# Reading a nanobody interface, one replacement at a time

The surface covered here is a mostly nonpolar patch, formed by helices and a loop near the end of the target chain, with charged residues scattered among the greasy ones. It belongs to a phage/plasmid replication protein of the II/X family from Gammaproteobacteria, or perhaps to one domain of it. The binder is a nanobody, a single antibody domain that reaches its target mainly through three loops, CDR1 to CDR3.

All structures and outcomes below were computed from modelled interfaces; nothing was measured in the laboratory.

Target sequence: ELELYNDSKIKQLLRDAYSTMTPKGNISYAKADRLFRFYMTLCDRGYQELKAHSSKATLHRNMRDLMAIGFSKADLQNLSEGERMPLAQVLNFSVA

Starting nanobody: EVQLVESGGGLVQAGGSLRLSCVASGIPISKLSLAWYRQPPGNERDWVATIIKEYLFYADSVKGRFTVSRDNAKNTLYLQMNSLEPEDTATYYCWDLGRDIWGQGTLVTVSS

Residues are numbered sequentially along each chain. In the starting model, the binder's CDR2 did much of the work. I52 and F57 lay against target residues including L13 and I69, K53 formed a salt bridge with D16, and E54 and L56 paired through their backbones with A96 and S94. In CDR1, S33 met D16 and A17. In CDR3, W95 and L97 covered R64, A68 and Y18, while D100 formed a salt bridge with R64.

Each design below was built on the incumbent, the best design up to that point.

## 1. S33A + I52V

The predicted outcome of S33A + I52V was a gain in binding to the target, and both replacements were carried forward. S33 in CDR1 had hydrogen-bonded to the backbone of D16 and A17; A33 kept only the packing against A17. In CDR2, V52 still touched D16 and A17 but no longer reached L13 or I69. These contacts show losses rather than gains, so they do not explain the result.

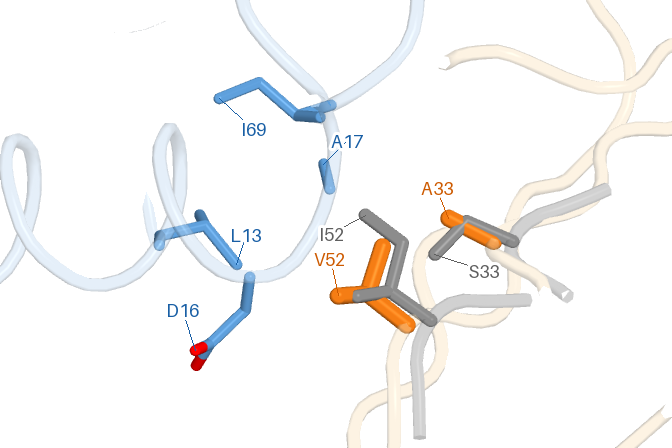
S33A and I52V beside target residues L13, D16, A17 and I69, with the old side chains in gray, the new ones in orange and the target's residues in blue. Dashes in these pictures mark polar contacts in a single prediction; a bond that most other predictions lack is treated as absent in the text.

## 2. T50V + F57L

In the T50V + F57L variant, the modelled bond with the target was far weaker than in the incumbent, which stayed in place. In CDR2, T50 had hydrogen-bonded to the backbone of A68, and F57 had covered L13, I69, G70 and F93. The variant gave no dependable placement, so its new contacts cannot be read. Valine cannot make threonine's side-chain hydrogen bond, which may have contributed, but the pair leaves the two effects tangled.

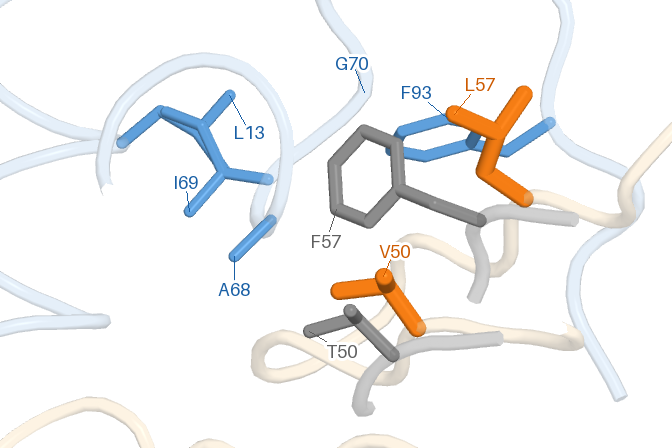
T50V and F57L, drawn with target residues L13, A68, I69, G70 and F93.

## 3. G98A

G98A was predicted to improve target engagement relative to the incumbent, and it was carried forward. G98, in CDR3, had made only marginal contact with the target around Y18. A98 rested against that tyrosine, while E54 gave up its packing against V95. The likely benefit is a little extra nonpolar surface against Y18, added without much bulk.

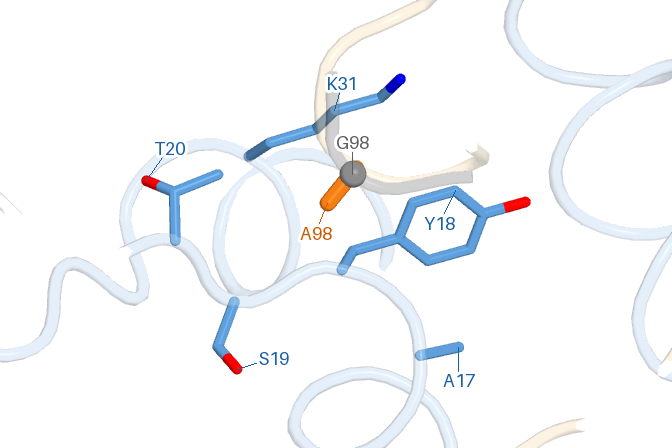
G98A in CDR3, drawn with target residues A17, Y18, S19, T20 and K31.

## 4. A33I

A33I was classed by the model as strongly affinity-reducing, and A33 was retained. This CDR1 alanine sat against A17 of the target. With isoleucine there, the model could not place the binder reliably, so no replacement contacts can be described. The probable problem is size: isoleucine is much bulkier than the alanine or serine that this position had held.

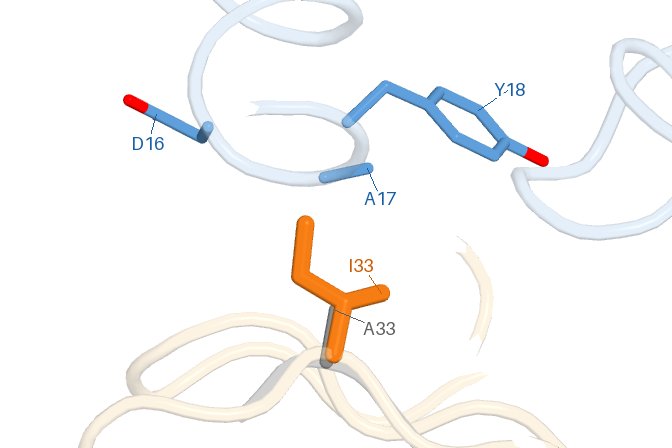
A33I laid onto the earlier design's pose, near target residues D16, A17 and Y18.

## 5. A33W + K53H

Per the model, A33W + K53H probably impairs recognition of the target severely, and the incumbent was unchanged. Before the edits, A33 packed against A17, and K53 in CDR2 both touched D16 and formed a salt bridge with it. The predicted pose was too uncertain to show what either new residue did. Tryptophan's bulk in CDR1 is a plausible cause, though the change at K53 may have contributed.

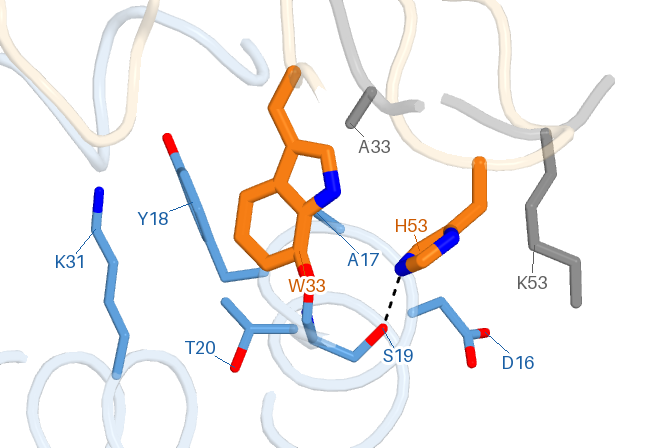
A33W and K53H, drawn with target residues D16, A17, Y18, S19, T20 and K31.

## 6. F57T

For this binder, F57T was predicted to hinder binding, and F57 stayed. The CDR2 phenylalanine had spanned L13, I69 and F93; T57 kept only F93. Elsewhere, W47 lost its packing against A68 and L56 lost its packing against S94. The likely reason is that threonine, smaller and more polar, covers less of this nonpolar surface. As a single replacement, this is direct evidence within the model that F57 matters.

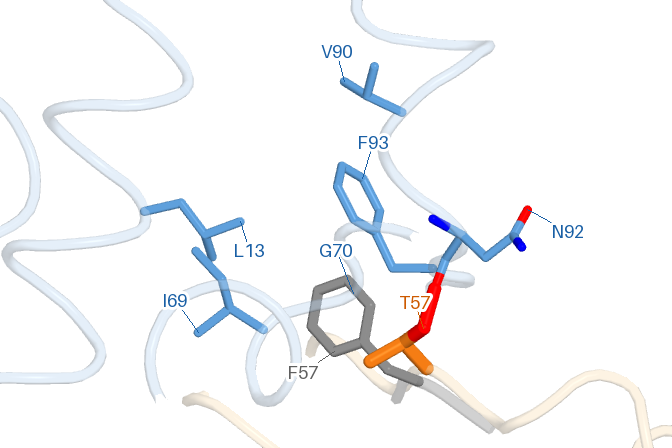
F57T in CDR2, drawn with target residues L13, I69, G70, V90, N92 and F93.

## 7. A33S + Y55E

The predicted outcome of A33S + Y55E was a loss of binding to the target, so neither replacement was kept. S33 regained a hydrogen bond to the backbone of A17 while still packing against that residue. In CDR2, Y55 had rested on F93, but E55 lost that contact and only grazed L13. A charged glutamate is probably a poor match for this nonpolar neighborhood, although the pair does not isolate its effect.

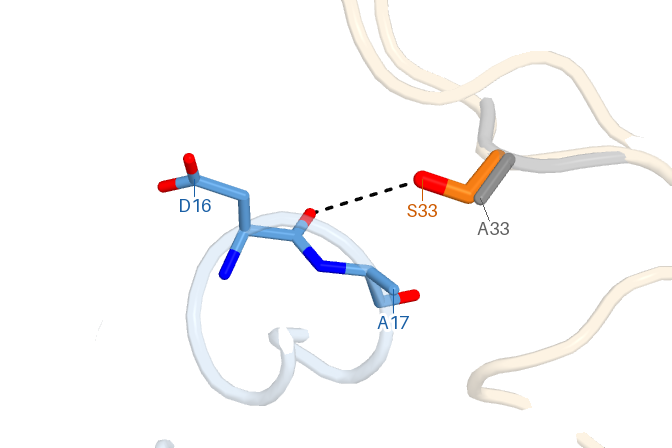
The A33S replacement, drawn with target residues D16 and A17.

## 8. L56T + A98S

In the L56T + A98S variant, the modelled bond with the target was much weaker than in the incumbent, which remained the reference. T56 preserved the backbone pairing with S94 but lost leucine's packing against S94 and A96. In CDR3, S98 still touched Y18 and added a hydrogen bond to the backbone of S19. The lost nonpolar cover at position 56 may have outweighed that addition, but the edits were not separated.

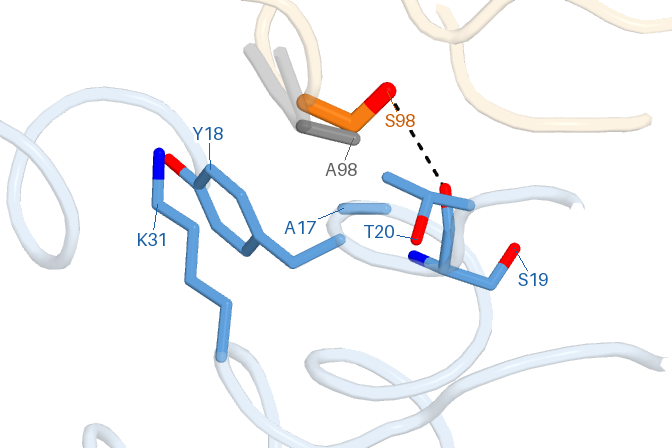
The A98S replacement, drawn with target residues A17, Y18, S19, T20 and K31.

## 9. K53Y + F57H

K53Y + F57H was predicted to reduce target engagement sharply relative to the incumbent, and both original residues stayed. Y53 still lay against D16, but the salt bridge was gone. H57 left L13 and I69, kept F93, and gained G70 and a hydrogen bond to the backbone of N92. W47 also lost its packing against A68. Tyrosine's lack of a positive charge probably cost something beside D16, though the share due to each edit is unknown.

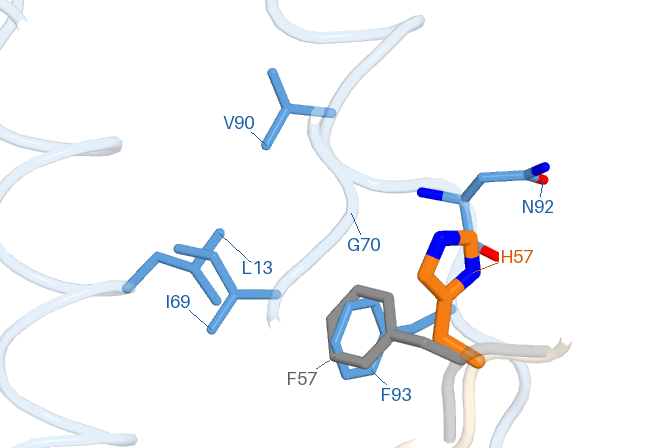
The F57H replacement, drawn with target residues L13, I69, G70, V90, N92 and F93.

## 10. I51L + V52F

I51L + V52F was classed by the model as affinity-reducing, and I51 and V52 were retained. I51 had no steady contact with the target, and L51 barely reached A96. F52 kept D16 and A17 and added L13 and I69, while Y55 gained L13 and F57 gained G70. More contact came with a worse prediction, so the contacts do not account for this loss.

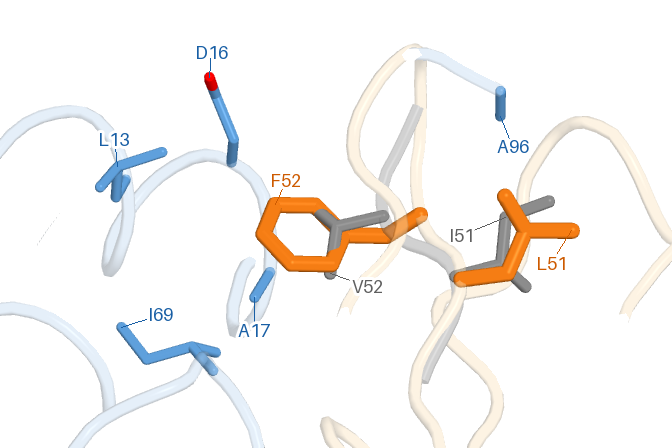
I51L and V52F, drawn with target residues L13, D16, A17, I69 and A96.

## 11. E54F + F57V

Per the model, E54F + F57V probably impairs recognition of the target badly, and the incumbent stood. E54 had paired with A96 through its backbone; F54 lost that pairing and made only slight contact nearby. V57 gave up L13, I69 and F93 and touched G70 instead, while Y55 gained L13. Valine's smaller side chain probably left nonpolar surface uncovered, but the disruption at position 54 came with it.

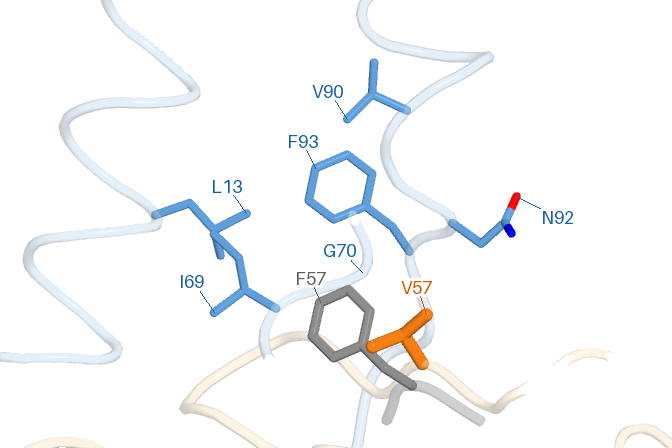
The F57V replacement, drawn with target residues L13, I69, G70, V90, N92 and F93.

## 12. Y55G + L97I

For this binder, Y55G + L97I was predicted to hinder binding strongly, and neither change was kept. Y55 had packed against F93. L97, in CDR3, had covered Y18 and A68 while its backbone hydrogen-bonded to K31. No trustworthy pose emerged for the variant. Glycine has no side chain to cover F93, which may be part of the cost; the separate effect of isoleucine is unresolved.

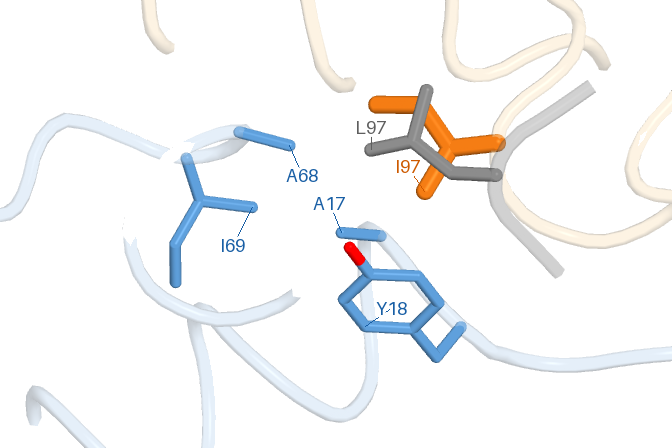
The L97I replacement, drawn with target residues A17, Y18, A68 and I69.

## 13. Y55M + W95N

The predicted outcome of Y55M + W95N was a gain in binding to the target, and both replacements were carried forward. M55 kept the contact with F93 and added L13. In CDR3, W95 had packed against R64 and A68, whereas N95 made no steady contact. Y37, a framework residue, now touched R64. Nonpolar methionine seems well suited to L13 and F93, but the gain belongs to the pair and cannot be assigned to either edit.

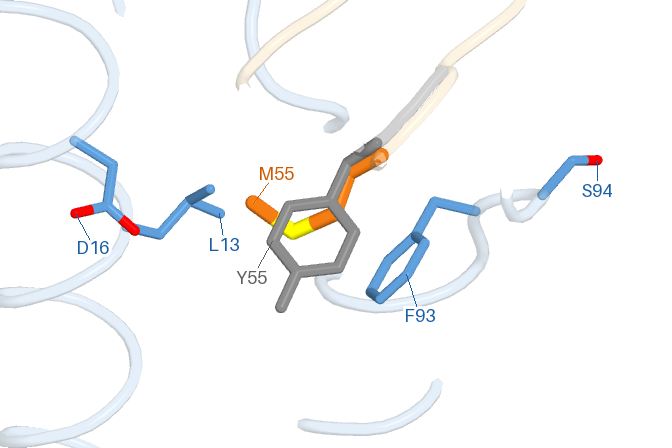
The Y55M replacement, drawn with target residues L13, D16, F93 and S94.

## 14. L56I + L97R

In the L56I + L97R variant, the modelled bond with the target was far weaker than in the incumbent, so both leucines stayed. L56 had joined S94 by backbone pairing and packed against S94 and A96; L97 had covered Y18 and A68. The variant had no well-defined predicted pose. Putting a charged arginine in place of nonpolar L97 was probably costly, though the change at L56 prevents a clean assignment.

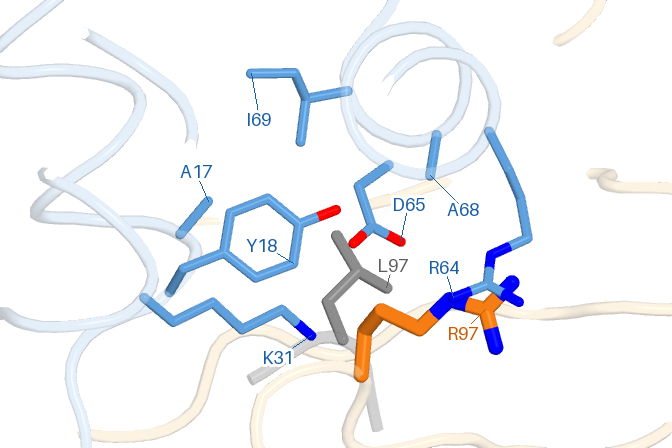
The L97R replacement, drawn with target residues A17, Y18, K31, R64, D65, A68 and I69.

## 15. M55T + L97Y

M55T + L97Y was predicted to reduce target engagement greatly relative to the incumbent, which kept M55 and L97. The methionine had touched L13 and F93, while the leucine had covered Y18 and A68. Once more, the modelled placement was too unsure to reveal new contacts. Tyrosine's larger, more polar side chain may suit the leucine's place poorly, but threonine at position 55 could also have contributed.

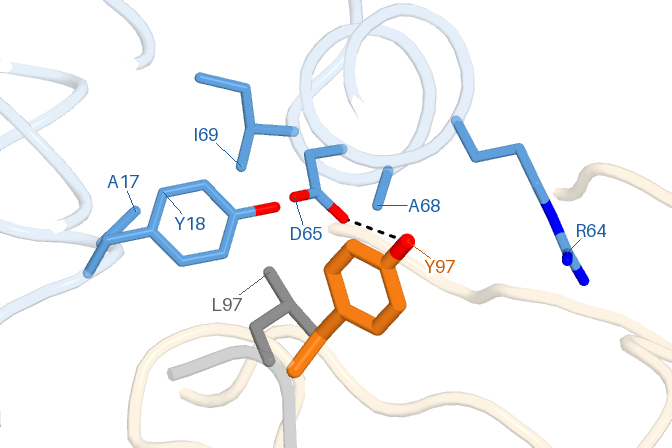
The L97Y replacement, drawn with target residues A17, Y18, R64, D65, A68 and I69.

## 16. L97F

L97F was classed by the model as strongly affinity-reducing, and L97 was retained. The leucine had packed against Y18 and A68, with its backbone hydrogen-bonded to K31. The phenylalanine variant yielded no reliable pose. Since phenylalanine is also nonpolar, greasiness alone does not seem to be enough here; its bulkier ring may be the difficulty. No second edit clouds this result.

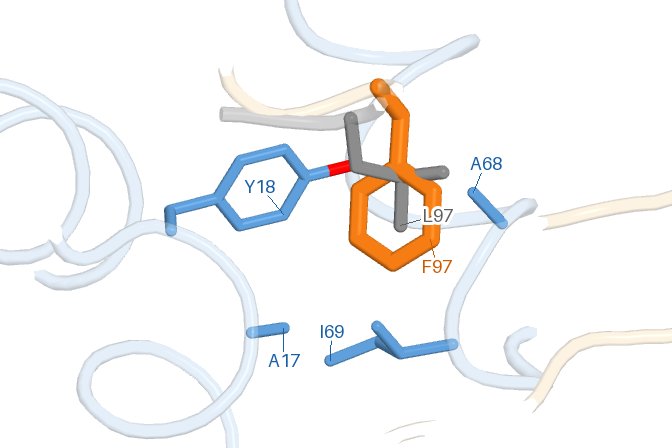
L97F in CDR3, drawn with target residues A17, Y18, A68 and I69.

## 17. K53N + L56S

Per the model, K53N + L56S probably impairs recognition of the target, and neither replacement was adopted. N53 still touched D16, with a hydrogen bond in place of the salt bridge. S56 kept its backbone pairing with S94 but lost the packing against S94 and A96, and E54 lost its backbone pairing with A96. Serine's small, polar side chain probably covers this spot less well, but the share due to each edit is unknown.

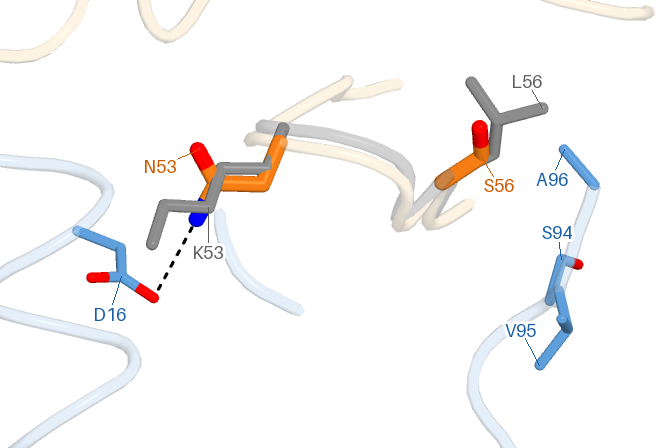
K53N and L56S, drawn with target residues D16, S94, V95 and A96.

## The design that came out ahead

The best design was the one from section 13, carrying S33A, I52V, Y55M, W95N and G98A. It was predicted to bind far better than the starting nanobody, with moderate confidence in its modelled interface.

Final nanobody: EVQLVESGGGLVQAGGSLRLSCVASGIPISKLALAWYRQPPGNERDWVATIVKEMLFYADSVKGRFTVSRDNAKNTLYLQMNSLEPEDTATYYCNDLARDIWGQGTLVTVSS

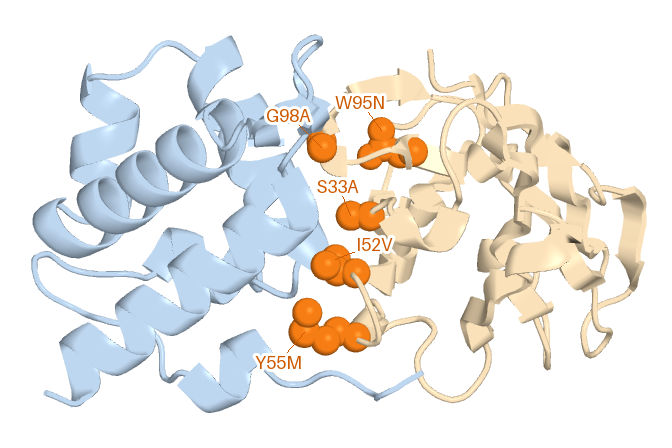
The whole final complex, with the target in pale blue, the binder in pale orange, and the side chains that differ from the start shown as orange spheres.

## What this target wants from a binder

The predictions favor a nonpolar CDR2 surface against L13, I69 and F93 of the target. F57 is its clearest anchor: threonine alone weakened the prediction, and leucine, histidine and valine all appeared in losing pairs. Position 55 favors a nonpolar side chain that can reach L13 and F93. Methionine did so in a winning pair, while glutamate, glycine and threonine came in losing ones.

L97 is the matching anchor in CDR3, beside Y18 and A68. Phenylalanine failed there on its own, so a nonpolar side chain is not sufficient. Isoleucine, arginine and tyrosine also failed, each alongside another edit.

Small residues are favored at positions 33 and 98. Isoleucine alone was heavily penalized at 33, and tryptophan fared no better in a pair. At 98, alanine alone improved on glycine. Serine's value at either position is less certain, because its later tests were paired.

Around the edges, the predictions favor keeping K53 opposite D16, L56 against S94 and A96, and the backbone pairing of E54 with A96. Every test of these three came in a pair, so their individual weights remain uncertain. The same caution applies to T50 and its hydrogen bond to A68. D100's salt bridge with R64 was never tested, but it persisted in the final model.

What to avoid is bulk at position 33, lost nonpolar cover at 57, and substitutes for leucine at 97. Nor should contacts simply be piled up: V52F touched more of the target in a losing pair, while W95N gave up contacts in a winning one.